Antibody mutations against an acyl carrier protein

The target is an acyl carrier protein from Actinomycetes: MTDVYQQLVEILTTRFETEPDEIGPDVTFEELDLDSLFMVELALVLQKEFNVKIADEDATPRTTIGALAGVIEASLSRAA

The starting antibody Fv, numbered sequentially along each chain, is: VH: DVQLKQSGPGLVQPSQSLSITCTVSGFSLSSKSVHWVRQSPGKGLEWLGVIWSGGGTRYNAAFISRLTISKDNSKSQVFFKMNSLQANDTGIYYCGRLPGGGEDYYWGQGTSVTVSS VL: DIQMTQTTSSLSASLGDRVTISCRASQDIYNALNWYQQKPDGTVKLLIYYTSNLQSGVPSRFSGSGSGTDYSLTISNLEQEDIATYFCQQYFKFPRTFGGGTKLEIK

All structures and binding effects here come from computation, not measurement.

Does heavy-chain S53K strengthen or weaken the complex with the target? It is predicted to strengthen it, and becomes the current lead. In CDR-H2, serine hydrogen-bonds to target E22. Lysine keeps a backbone hydrogen bond there and also reaches the backbone of target E17. A long, positive side chain plausibly suits this acidic patch, although the antibody also repositions, changing other contacts.

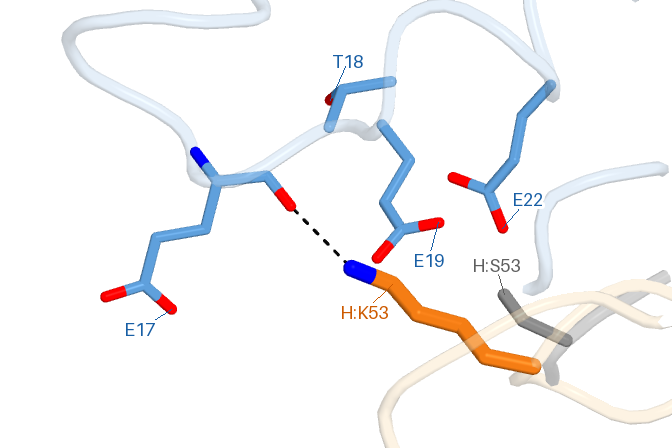
Heavy-chain S53K near target E17 and E22, with the old side chain gray, the new one orange and target residues blue. Dashes in these pictures mark polar contacts in a single prediction; only those that persist from model to model count as bonds in the text.

How do heavy-chain H35R and R58K affect binding? Very unfavourably, by prediction, so both are dropped. H35 in CDR-H1 hydrogen-bonds to target D21, while R58 in CDR-H2 forms salt bridges with target D26 and E31. The variant cannot be placed reliably. Both replacements are positive, which suggests that shape matters as well as charge.

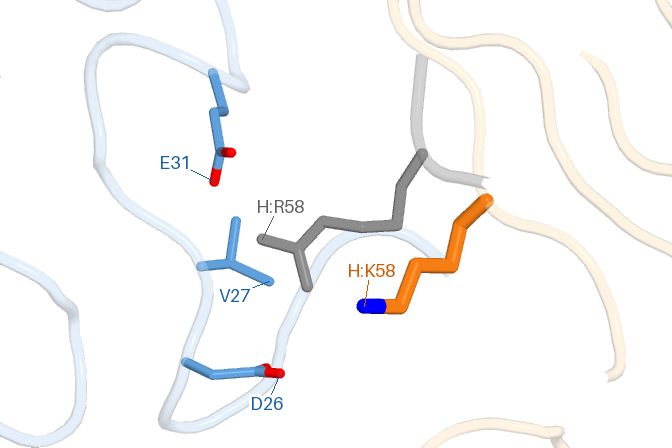
Heavy-chain R58K beside target D26, V27 and E31.

Suppose light-chain F92Y is introduced: what happens to binding? Predicted binding stays put, and the current lead stands. Either ring at this CDR-L3 position rests against target Y5 and P25, and the added hydroxyl finds no partner.

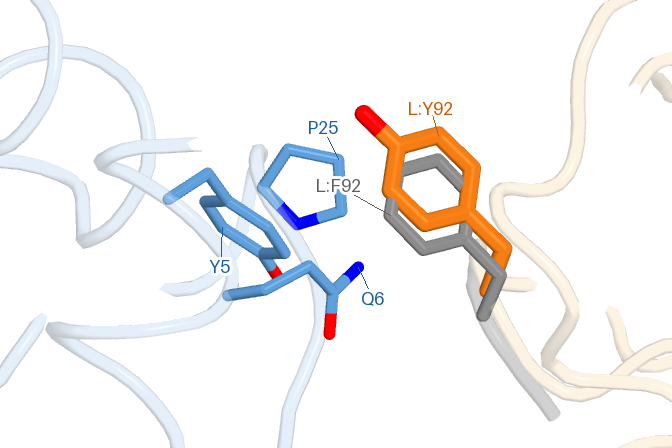
Light-chain F92Y beside target Y5, Q6 and P25.

Does binding get worse or better with light-chain F94Y and R96Y? Much worse, the prediction says, and neither is kept. In CDR-L3, F94 lies against target E22 and V27, and R96 hydrogen-bonds to the backbone of target D21 and I23. No dependable complex emerges. Tyrosine may be a poor substitute for arginine's several hydrogen-bond donors, but the mutations are not separated.

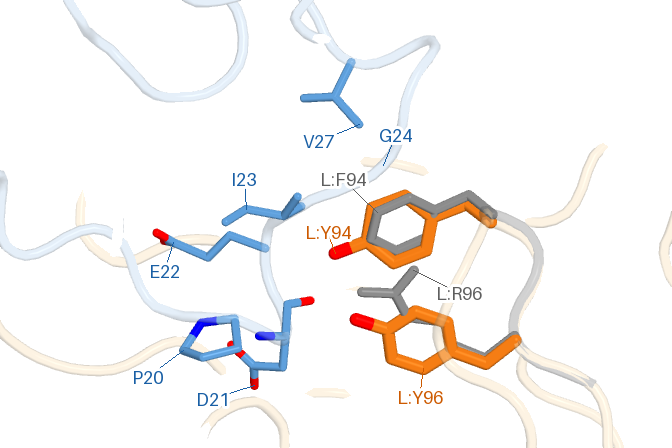
Light-chain F94Y and R96Y overlaid on the earlier complex, near target D21, E22, I23 and V27.

Do heavy-chain W52Y and R58Y strengthen or weaken the complex? They are predicted to weaken it greatly and are discarded. W52 in CDR-H2 covers target E22, V27, E31 and L32, while R58 pairs with target D26 and E31. The variant's placement is uncertain, but a smaller ring and a lost positive charge could both hurt.

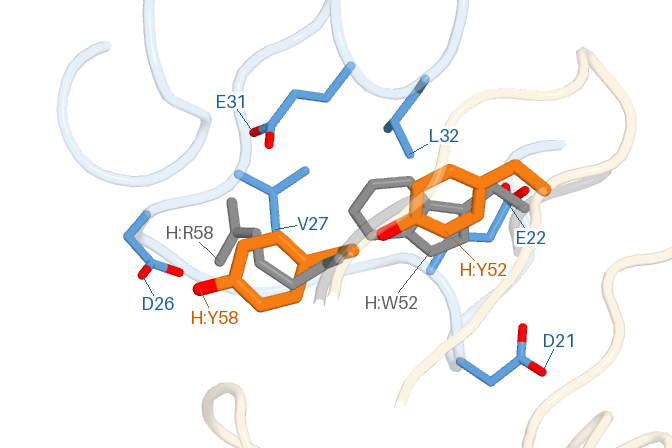
Heavy-chain W52Y and R58Y overlaid on the earlier complex, near target D26, V27, E31 and L32.

What is the effect of light-chain Y30E and F94L? Predicted binding suffers severely, so the current lead is unchanged. Y30 in CDR-L1 only grazes target Q6, and F94 contacts target E22 and V27. With no trustworthy structure of the variant, the added negative charge near an acidic protein and the lost ring are both suspects.

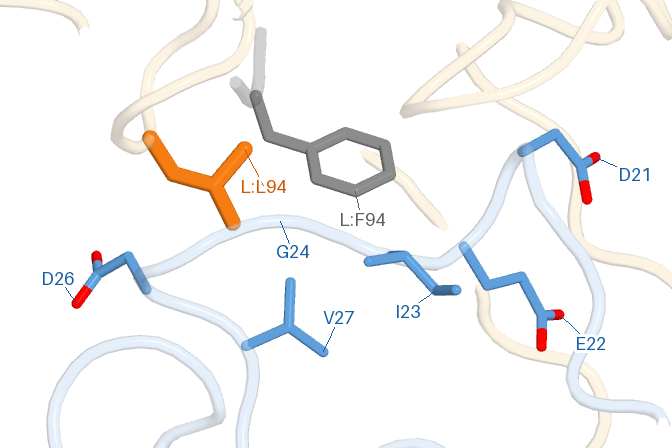
Light-chain F94L near target E22, D26 and V27.

If heavy-chain S33K is introduced, what happens to binding? Predicted binding falls sharply, and serine stays. This CDR-H1 residue sits at the edge of contact with target E19 and D21. Lysine looks like a good charge match, yet no reliable complex results, perhaps because a long side chain cannot fit without disturbing its neighbours.

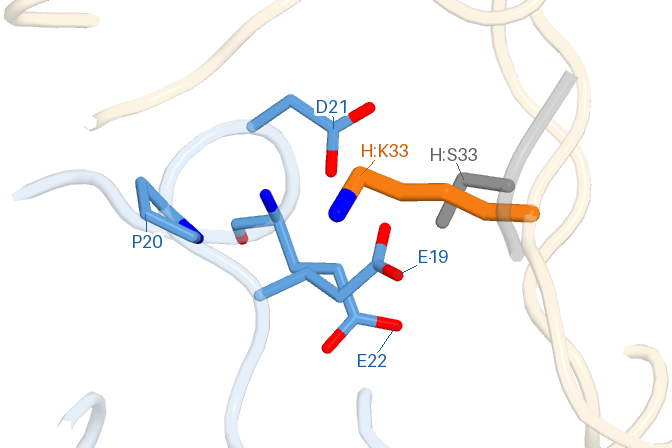
Heavy-chain S33K overlaid on the earlier complex, near target E19, D21 and E22.

Is binding worse or better with light-chain A32Y and K93S? Better, according to the prediction, and both join the current lead. Alanine in CDR-L1 has no lasting contact, whereas tyrosine reaches target Q6, to which light-chain Y30 now also hydrogen-bonds. Position 93 touches target P25 as either residue. The ring probably fills empty space beside the target's first helix, though it is not tested alone.

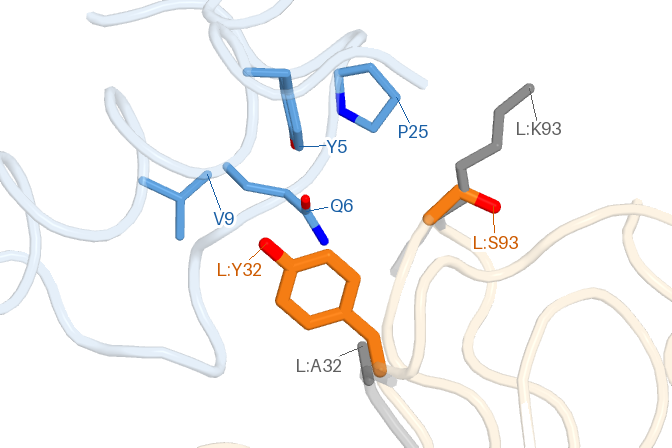
Light-chain A32Y and K93S near target Y5, Q6, V9 and P25.

Do heavy-chain S33R and R97N strengthen or weaken the complex? A large weakening is predicted, and both are dropped. Arginine at 33 replaces a hydrogen bond to target D21 with a salt bridge, but asparagine in CDR-H3 forfeits R97's salt bridges to target E19 and D21. The antibody moves, separating heavy-chain W52 from target V27 and heavy-chain K53 from target E17. Relocating the charge apparently cannot preserve the fit.

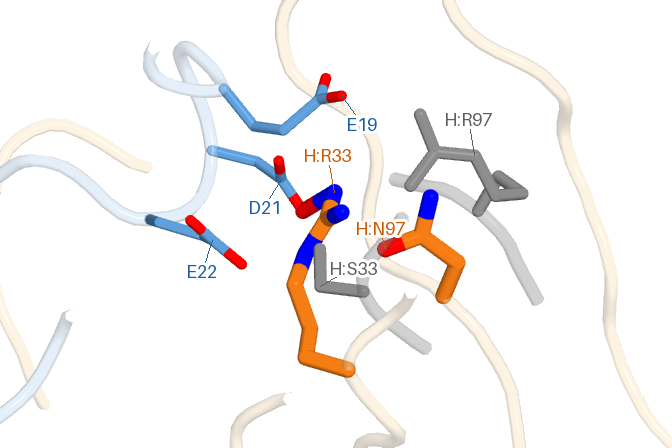
Heavy-chain S33R and R97N beside target E19, D21 and E22.

How do light-chain Y30F and F94Y affect binding? The predicted effect is neutral, so neither is kept. F30 touches target M1 instead of hydrogen-bonding to target Q6, which light-chain Y32 also leaves. Y94 stays against target V27 and adds a hydrogen bond to the backbone of target D21. Gains and losses may cancel. Tolerance of F94Y here casts suspicion on R96Y in the earlier pairing.

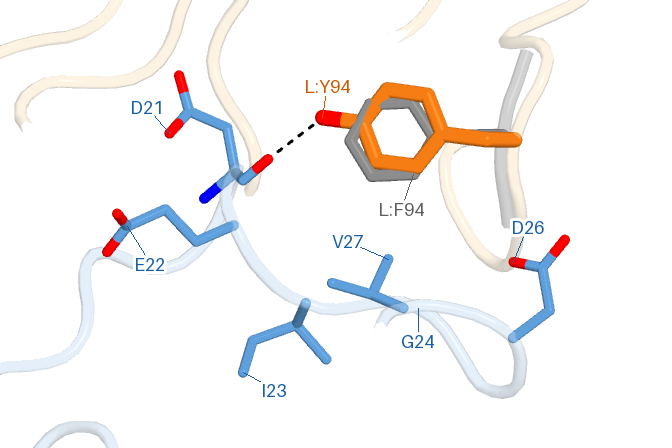
Light-chain F94Y near target D21, E22 and V27.

What happens to binding when heavy-chain H35N and G101K are introduced? It is predicted to increase, and both enter the current lead. The smaller asparagine preserves histidine's hydrogen bond to target D21, while position 101 in CDR-H3 still only brushes target P20. Heavy-chain S33 gains hydrogen bonds to target E19 as heavy-chain K32 loses its salt bridge there. A closer fit or extra positive charge may help, but the contacts do not settle which.

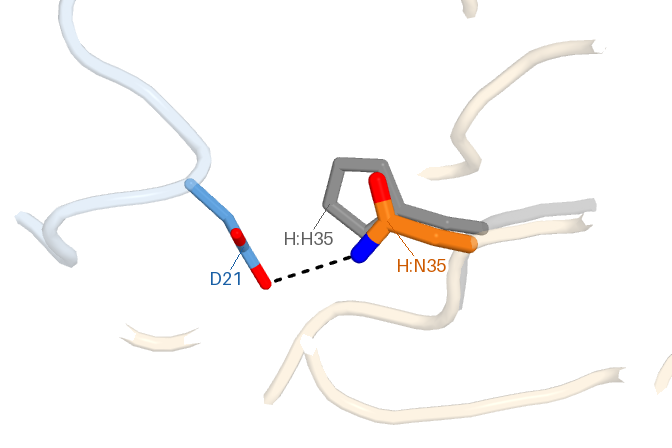
Heavy-chain H35N beside target D21.

Does binding get worse or better with heavy-chain P99T and D104P? Better, by prediction, and both are carried forward. Unlike proline, threonine has a backbone NH, and the backbones of T99 and neighbouring L98 now hydrogen-bond to target D21. Heavy-chain K101 also reaches target T13. Neither residue at 104 contacts the target steadily, though removing a negative charge or reshaping CDR-H3 could contribute.

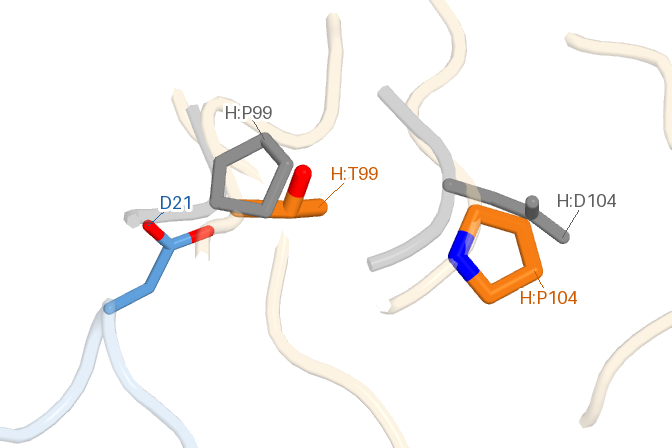
Heavy-chain P99T and D104P with target D21.

Do light-chain Y30G and F92I strengthen or weaken the complex? They weaken it in the model and are not kept. Glycine loses the hydrogen bond to target Q6, and isoleucine retains target Y5 but not P25. Light-chain Y32 loses contact with target Y5, and light-chain Y50 its hydrogen bond to target Q6. Despite new contacts elsewhere, removing these rings seems to loosen the hold on this helix.

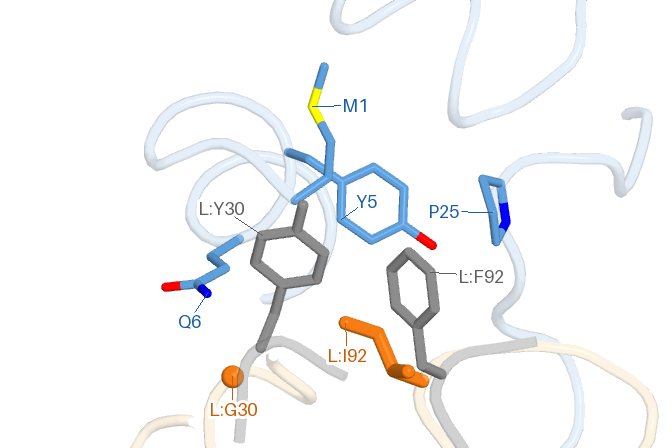
Light-chain Y30G and F92I near target Y5, Q6 and P25.

What is the effect of heavy-chain K101H and E103S? Predicted binding is essentially unaltered, and the current lead stays. Histidine rests on target P20, giving up lysine's salt bridge to target E10 and contact with T13. Serine removes a negative charge close to target E19. The lost attraction and relieved repulsion may offset each other.

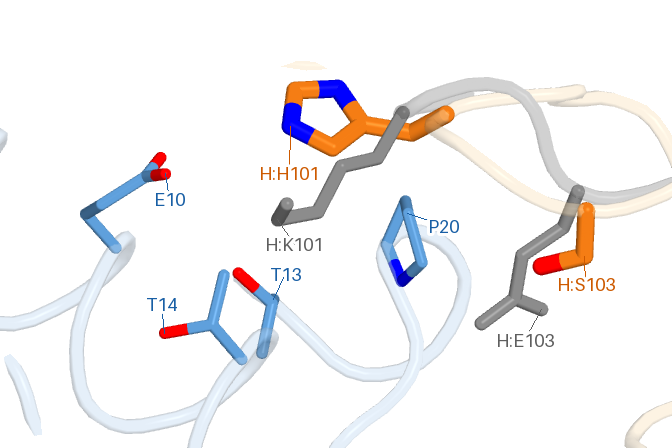
Heavy-chain K101H and E103S near target E10, T13 and P20.

Suppose heavy-chain S33A and K53S are introduced: what happens to binding? It is predicted to decrease, so both are dropped. Alanine keeps the backbone hydrogen bond to target E19 but loses the side-chain one. Serine at 53 hydrogen-bonds to target E22, without lysine's salt bridge there or its reach to target E17. This agrees with the first trial, though S33A may share the cost.

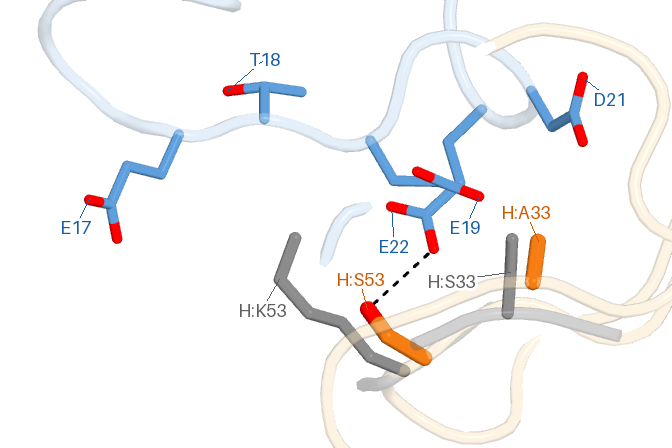
Heavy-chain S33A and K53S near target E17, E19 and E22.

Is binding worse or better with heavy-chain N35K and W52Y? Far worse, the model predicts, and neither is kept. Lysine loses asparagine's hydrogen bond to target D21. Tyrosine touches only target E31, whereas tryptophan also covers E22, V27 and L32 and hydrogen-bonds to the D21 backbone. Salt bridges from heavy-chain K53 and R97 vanish too, suggesting wider disruption.

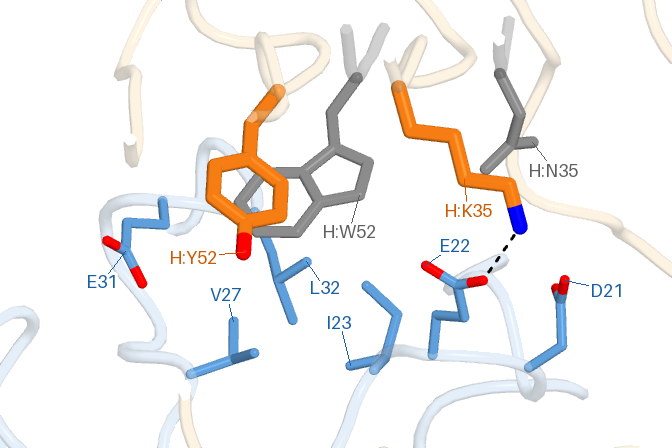
Heavy-chain N35K and W52Y near target D21, E22, V27, E31 and L32.

The best design, predicted to bind far better than the start, carries heavy-chain H35N, S53K, P99T, G101K and D104P with light-chain A32Y and K93S: VH: DVQLKQSGPGLVQPSQSLSITCTVSGFSLSSKSVNWVRQSPGKGLEWLGVIWKGGGTRYNAAFISRLTISKDNSKSQVFFKMNSLQANDTGIYYCGRLTGKGEPYYWGQGTSVTVSS VL: DIQMTQTTSSLSASLGDRVTISCRASQDIYNYLNWYQQKPDGTVKLLIYYTSNLQSGVPSRFSGSGSGTDYSLTISNLEQEDIATYFCQQYFSFPRTFGGGTKLEIK

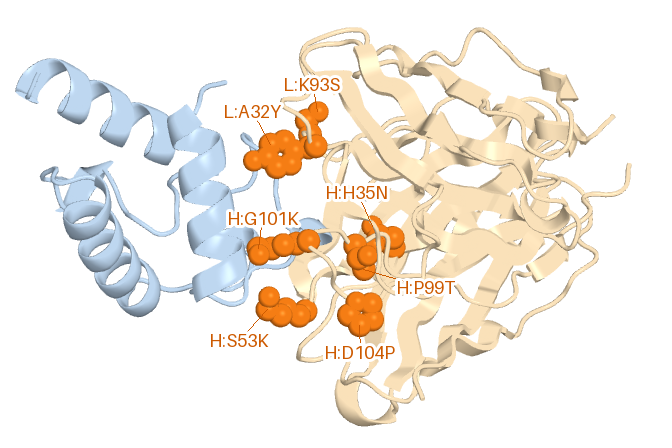
The final complex, with the target pale blue, the antibody pale orange and side chains that differ from the start as orange spheres.

Against this target, the predictions favour well-placed positive charges: heavy-chain K53, R58, R97 and K101 meet target E22, E31, E19 and E10 respectively, and light-chain R96 bonds to the target backbone. Target E19 and D21 also suit compact polar partners, heavy-chain S33 and N35, with the backbone at heavy-chain 98 and 99 available to D21. Aromatic residues carry the rest: heavy-chain W52 over target V27 and L32, light-chain Y30, Y32 and Y50 along the first helix, and phenylalanine or tyrosine at light-chain 92 and 94.

The predictions argue against long, positive side chains at heavy-chain 33 or 35, shrinking the contacting rings, and replacing the interface arginines. Most of those warnings come from paired mutations, so the individual contributions remain uncertain.